# An antibody Fv against a tetratricopeptide repeat protein

The target, a tetratricopeptide repeat protein from Bacteroidota: MNTPPTRLQQLLAFYDADPNDAFTIYALATEYRAQEPEKAWGYYEKLLAEHPDYVGTYYHAGKLLEQFDKKNEAEKVYRTGLVVARKAGQQHAASELMQALNACLGLDYEDD

The starting Fv: VH: QVQLVQSGAEVKKPGASVKVSCKASGYTFTDYSISWVRQAPGQGLEWMGVIKGFLGAEYAQKLQGRVTMTTDTSTSTAYMELRSLRSDDTAVYYCARGFIVALSVWGQGTTVTVSS VL: DIQMTQSPSSLSASVGDRVTITCRASEDINVYLSWYQQKPGKAPKLLIYAAELLHTGVPSRFSGSGSGTDFTLTISSLQPEDFATYYCQQYYRSLTFGQGTKLEIK

Modelled complex:
Amino acid sequence: MNTPPTRLQQLLAFYDADPNDAFTIYALATEYRAQEPEKAWGYYEKLLAEHPDYVGTYYHAGKLLEQFDKKNEAEKVYRTGLVVARKAGQQHAASELMQALNACLGLDYEDD
Amino acid sequence: QVQLVQSGAEVKKPGASVKVSCKASGYTFTDYSISWVRQAPGQGLEWMGVIKGFLGAEYAQKLQGRVTMTTDTSTSTAYMELRSLRSDDTAVYYCARGFIVALSVWGQGTTVTVSS
Amino acid sequence: DIQMTQSPSSLSASVGDRVTITCRASEDINVYLSWYQQKPGKAPKLLIYAAELLHTGVPSRFSGSGSGTDFTLTISSLQPEDFATYYCQQYYRSLTFGQGTKLEIK
């Protein structure tokens, strides 16, 4: 019996066709994030290593590392993302990364 | 507490193969990639490739076809096999745990000597 | 491949000196540069990542700067344990090391 391809199956086909496309890698990470976080991390790690200028990665990669109880690694991801986002002039990304970094370090005393 | 421990020194003849192991501890092995870097006597560092968990391996172009990198998740061990050895493959071979800035944790090195 | 060229290839300095080592990339690598320290018979140790960020546990006398093609590692006051070989490494596309800078006791 044939069923329509799932979103994940479609993304994996796109990845097979172009495994270097940052958007496809990011979409795969997003698809896995809730149910298979270890796989999501694999794709975020690929983005960080091969597409370090893909600013969208840093916030989500950092949050995932915090979920793994790896605050020191999350700190490094957020700090790197700040350097990258500021150099790219991406003020909204830099602001979100700074807030995430402060929360990770316990410096956010206004945290509700 | 994060540690990479490599297999012992090897002496090989030209044309042979060598397989170096790198056992990881102190972290979840599948969460990070492993890179391999070699250093010939008196020379600088040369990146050989990376294995990225379930995504497979990427190799330095000059070594494509001669190198294979694998992992065994049940033992938290990475492997690097270099085939068709030549005398200029004599080097110390390092494994290193990759993270966004590349290489934050290194193994102790494995000396491979290729001589007739 | 992106070529990384370090200067100088070696230098002699005394404890307490300020030392500067430079690294030039053959093309724009933005801030995707790391610095490593290696002592004889030992594996390299990461010092600096993202051109300017200190790796955990690295003394604050180490600092990095630069972007684009020109990068600098500075040691503000040399200590006896700082005599080693230093490598830059780009990670913008693939991975490439500089040839190394040997820092020796004067």

The site is mostly helical, mixing charged residues with nonpolar ones such as W41, V77 and V83, and includes loop residues P52, D53 and K70. Antibody residues are marked HC (heavy chain) or LC (light chain) and numbered sequentially along each chain; unmarked residues are the target's.

However believable, all structures and binding effects here are computed, not measured. Each variant is built on and compared with the incumbent, the best design so far.

## 1. HC K52Y/I100L

HC K52, in CDR-H2, pairs with E50 but lies near the like-charged K46. HC I100, in CDR-H3, rests against K76 and V77.

The variant ranks higher and becomes the incumbent. The tyrosine lies along E45, K46 and A49 and hydrogen-bonds to E50, while the leucine additionally reaches L48. Relieved repulsion and broader packing may both contribute.

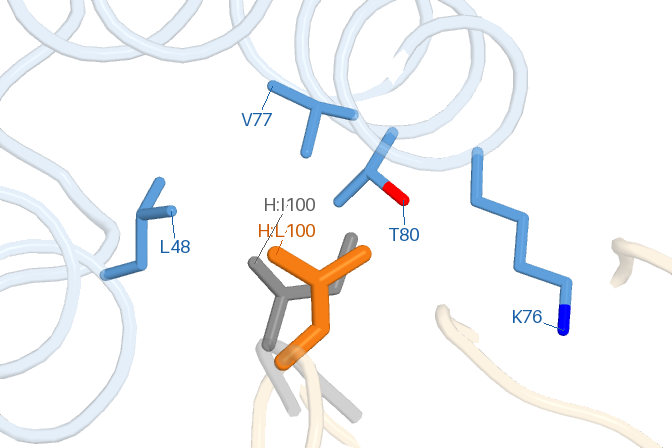
HC I100L beside L48, K76, V77 and T80, with the old side chain gray, the new one orange and target residues blue. These views use one predicted model apiece and draw its polar contacts as dashes; a bond that most other predictions lack is treated as absent in the text.

## 2. LC L53G/Y92E

LC L53, in CDR-L2, covers R79, T80 and V83. LC Y92, in CDR-L3, only grazes D53.

The pair is predicted to be strongly deleterious, and no reliable complex emerges. Glycine presumably leaves the helix face uncovered, and glutamate may repel D53.

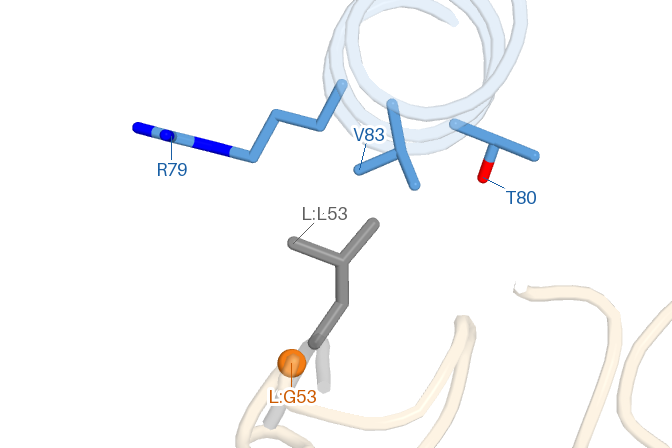
LC L53G, overlaid on the incumbent's pose, with R79, T80 and V83.

## 3. HC D31P/F99Y

HC D31, in CDR-H1, makes a backbone hydrogen bond to W41 and a salt bridge with K70. HC F99, in CDR-H3, nestles among W41, L65, E73, K76 and V77.

This variant ranks far lower, and its placement is uncertain. Proline removes the charge and constrains the backbone, while tyrosine may force a hydroxyl into a largely nonpolar pocket.

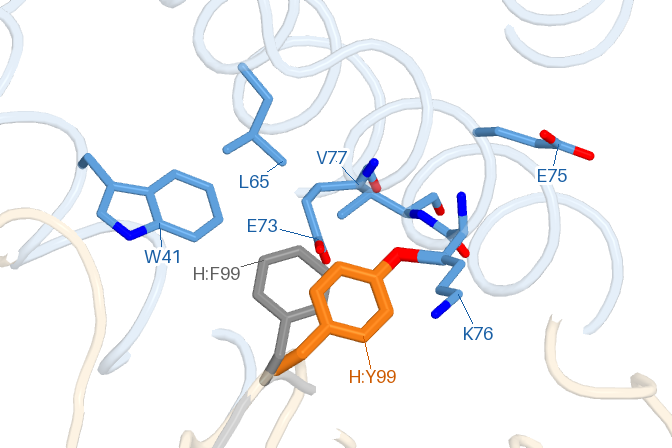
HC F99Y among W41, L65, E73, K76 and V77.

## 4. HC Y32F and LC Y32S

HC Y32 hydrogen-bonds to E73. LC Y32, in CDR-L1, packs against P52, D53 and V84 and hydrogen-bonds to the P52–D53 loop.

The combination is predicted to be neutral, so the incumbent stays. Phenylalanine still leans on E73, whereas serine touches only P52. New packing by LC V31 on V84 and K87 may compensate; neither tyrosine appears indispensable.

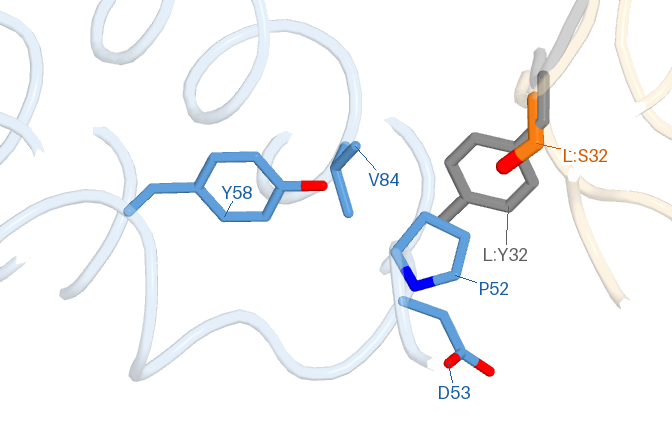
LC Y32S near P52, D53, Y58 and V84.

## 5. LC Y49F/L53I

Framework residue LC Y49 lies against K76, and LC L53 against R79, T80 and V83.

By the score, the variant is far inferior. Both new side chains keep the same partners, so the contacts do not explain the loss.

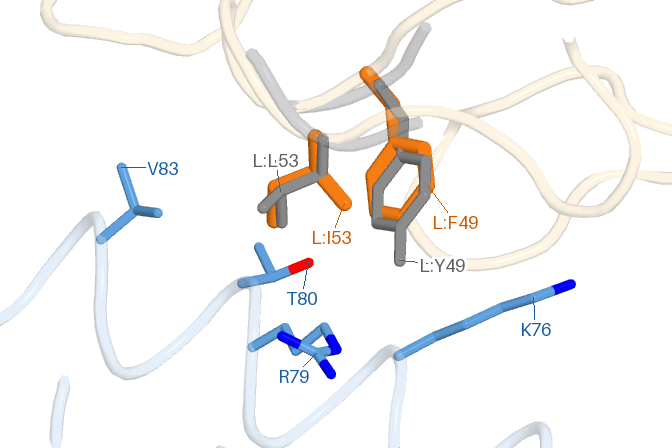
LC Y49F/L53I with K76, R79, T80 and V83.

## 6. HC D31N and LC Y92F

HC D31 engages W41 and K70, while LC Y92 sits at the edge of D53.

These substitutions are expected to hurt badly. Asparagine keeps the backbone bond to W41 but forfeits the salt bridge, a plausible cost. Phenylalanine finds no steady partner, and LC N30 and LC Y32 each lose a hydrogen bond to D53.

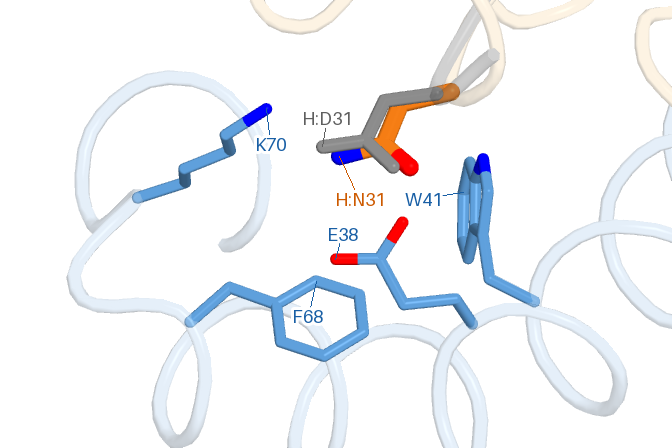
HC D31N beside W41, F68 and K70.

## 7. HC Y32E/F54L

HC Y32 bonds to E73, and HC F54, in CDR-H2, rests on E38 and K39.

The variant ranks lower. Glutamate trades the E73 bond for a salt bridge with K70, and leucine retains only K39. The new ion pair apparently cannot repay what is lost.

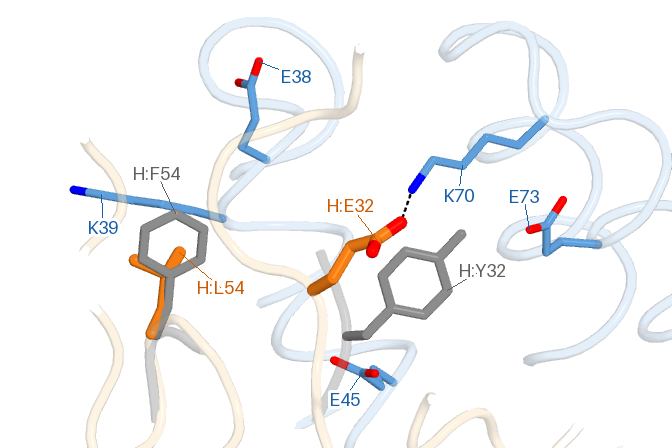
HC Y32E/F54L with E38, K39, K70 and E73.

## 8. LC V31I/Y49W

LC V31, in CDR-L1, touches V83, and LC Y49 touches K76.

Enlarging both is predicted to be deleterious. Isoleucine adds K87 and tryptophan stays on K76, so the contacts offer no clear cause. The extra bulk may fit poorly.

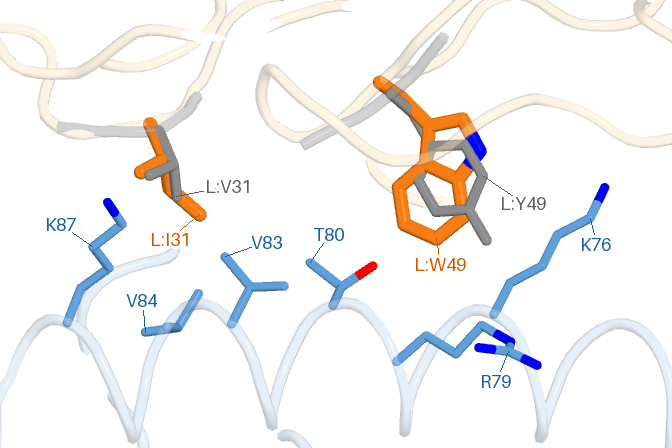
LC V31I/Y49W with K76, V83 and K87.

## 9. HC D31I and LC N30E

HC D31 pairs with K70, and LC N30, in CDR-L1, hydrogen-bonds to D53.

This design is inferior by the score. Isoleucine packs against W41, F68 and K70 without the salt bridge, and glutamate puts like charge beside D53. LC Y32 loosens its hold on D53, and HC S33 loses a bond to E45. Poorer electrostatics probably outweigh the added packing.

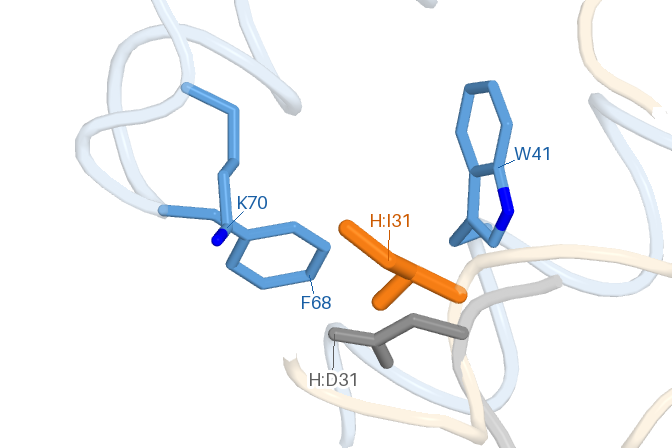
HC D31I against W41, F68 and K70.

## 10. HC Y52E and LC L53Q

HC Y52 spans E45, K46 and A49 and bonds to E50. LC L53 covers R79, T80 and V83.

The ranking falls sharply, with no dependable binding mode. Glutamate would sit between the acidic E45 and E50, and glutamine would bring a polar amide against V83; either could be responsible.

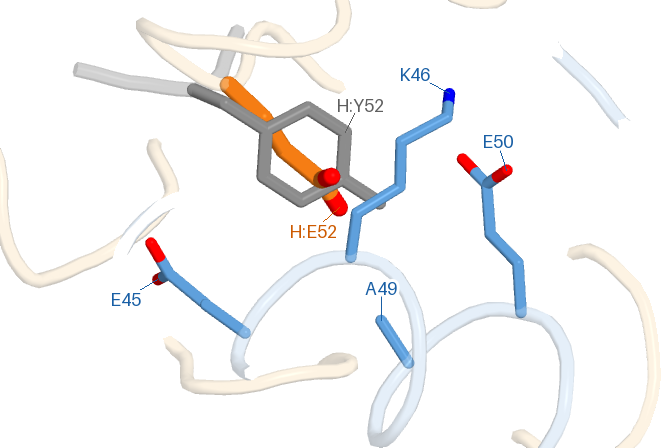
HC Y52E, superimposed on the incumbent's pose, with E45, K46, A49 and E50.

## 11. HC L100E and LC Y32Q

HC L100 contacts L48, K76 and V77, while LC Y32 lies over P52, D53 and V84.

The pair is expected to hurt greatly, and the complex cannot be modelled with confidence. Since serine was tolerated at LC 32 in variant 4, suspicion falls mainly on burying a carboxylate against L48 and V77.

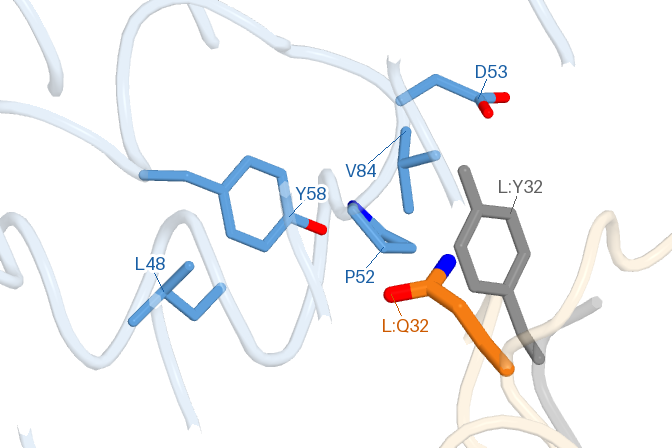
LC Y32Q, placed on the incumbent's pose, near P52, D53 and V84.

## 12. HC F54R and LC Y92F

HC F54 lies on E38 and K39, and LC Y92 brushes D53.

The variant ranks about level, and the incumbent remains. Arginine packs against E38 and G42 and bonds to the E38 backbone, perhaps offsetting lost hydrogen bonds to E45 and D53. Phenylalanine again has no steady contact. Its tolerance here suggests, without proof, that HC D31N drove the loss in variant 6.

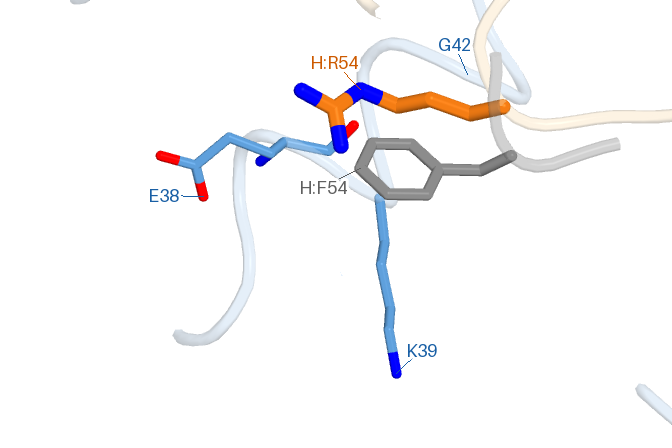
HC F54R beside E38, K39 and G42.

## 13. HC Y32R/F54L

HC Y32 hydrogen-bonds to E73, and HC F54 contacts E38 and K39.

The predicted effect is severely deleterious. Arginine forms a salt bridge with E73 but approaches K70, and leucine again keeps only K39. Variant 7 differs only in having glutamate at HC 32, so arginine appears the worse fit, possibly through repulsion from K70.

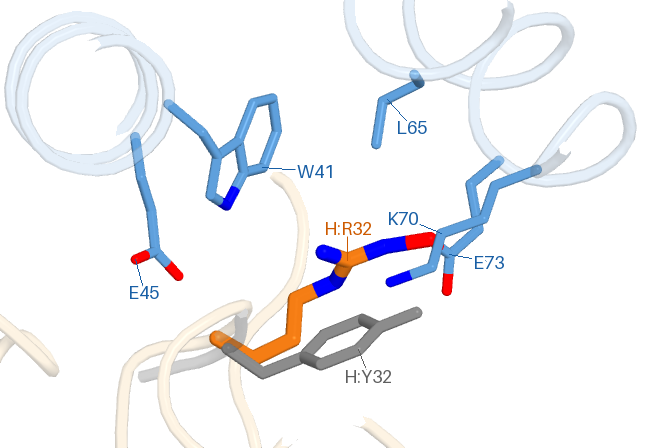
HC Y32R among W41, E45, K70 and E73.

## 14. HC E58R and LC Y32F

HC E58, in CDR-H2, pairs with K46 but sits near the like-charged E50. LC Y32 both packs on and hydrogen-bonds to the P52–D53 loop.

The substitutions are predicted to be beneficial, and both enter the incumbent. Arginine forms a salt bridge with E50, plausibly turning repulsion into attraction. Phenylalanine preserves the packing on P52, D53 and V84, and LC Y92 now bonds to D53 as LC N30 lets go.

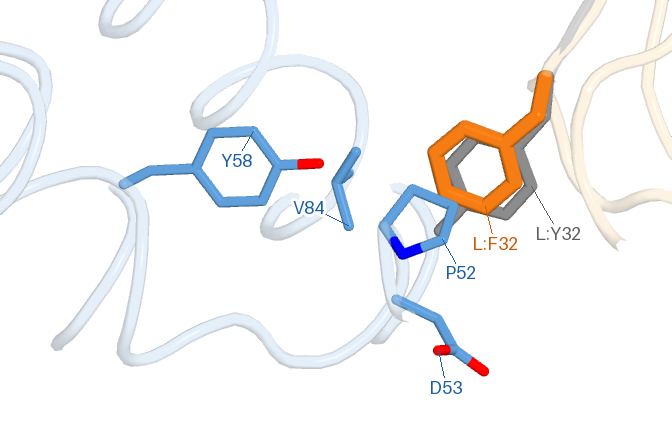
LC Y32F with P52, D53, Y58 and V84.

## 15. HC G98V/V101G

In CDR-H3, HC G98 barely reaches E45, and HC V101 rests on A49.

The exchange is superior by the score and is kept. Neither new residue makes much contact, but HC L100 gains T80, HC F54 shifts from E38 to Y43, and LC T56 bonds to K76. The benefit may be indirect, through a reseated loop.

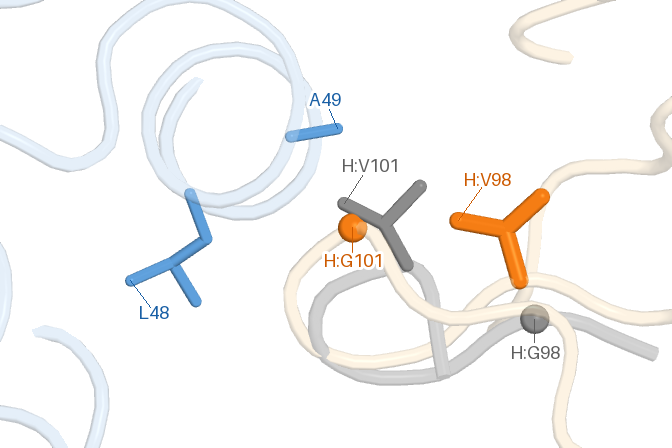
HC G98V/V101G near L48 and A49.

## The resulting design

The best design carries HC K52Y/E58R/G98V/I100L/V101G and LC Y32F. It ranks far above the start, with a confidently predicted interface.

Its sequence: VH: QVQLVQSGAEVKKPGASVKVSCKASGYTFTDYSISWVRQAPGQGLEWMGVIYGFLGARYAQKLQGRVTMTTDTSTSTAYMELRSLRSDDTAVYYCARVFLGALSVWGQGTTVTVSS VL: DIQMTQSPSSLSASVGDRVTITCRASEDINVFLSWYQQKPGKAPKLLIYAAELLHTGVPSRFSGSGSGTDFTLTISSLQPEDFATYYCQQYYRSLTFGQGTKLEIK

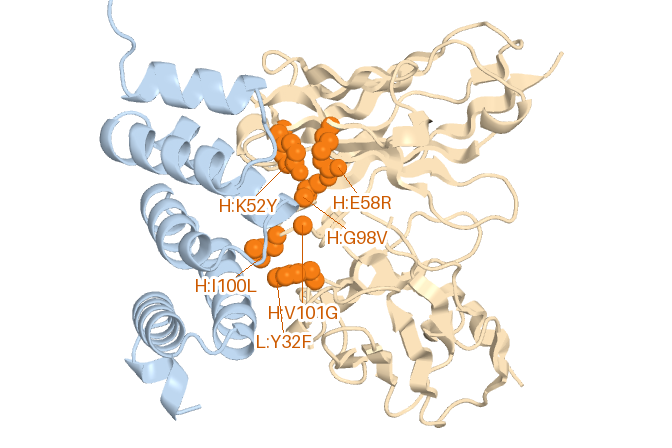
The final complex, target pale blue and binder pale orange, with side chains that differ from the start as orange spheres.

## What the target wants

Because substitutions came in pairs, single-position preferences are inferences. The predictions favor a nonpolar center: phenylalanine at HC 99 among W41, L65 and V77, leucine at HC 100 against L48 and V77, and leucine at LC 53 over T80 and V83.

Around it, they favor matched polar partners: aspartate at HC 31 for K70, and tyrosine at HC 52 with arginine at HC 58 for E50. An uncharged ring suits HC 32, and tyrosine is the safer choice at LC 49. LC 32 and HC 54 appear more permissive.

The predictions disfavor acids near E50 or D53, charge in the nonpolar center and loss of the K70 salt bridge. Even conservative changes at LC 49 and LC 53 warrant caution, since keeping the same contacts does not ensure the same predicted binding.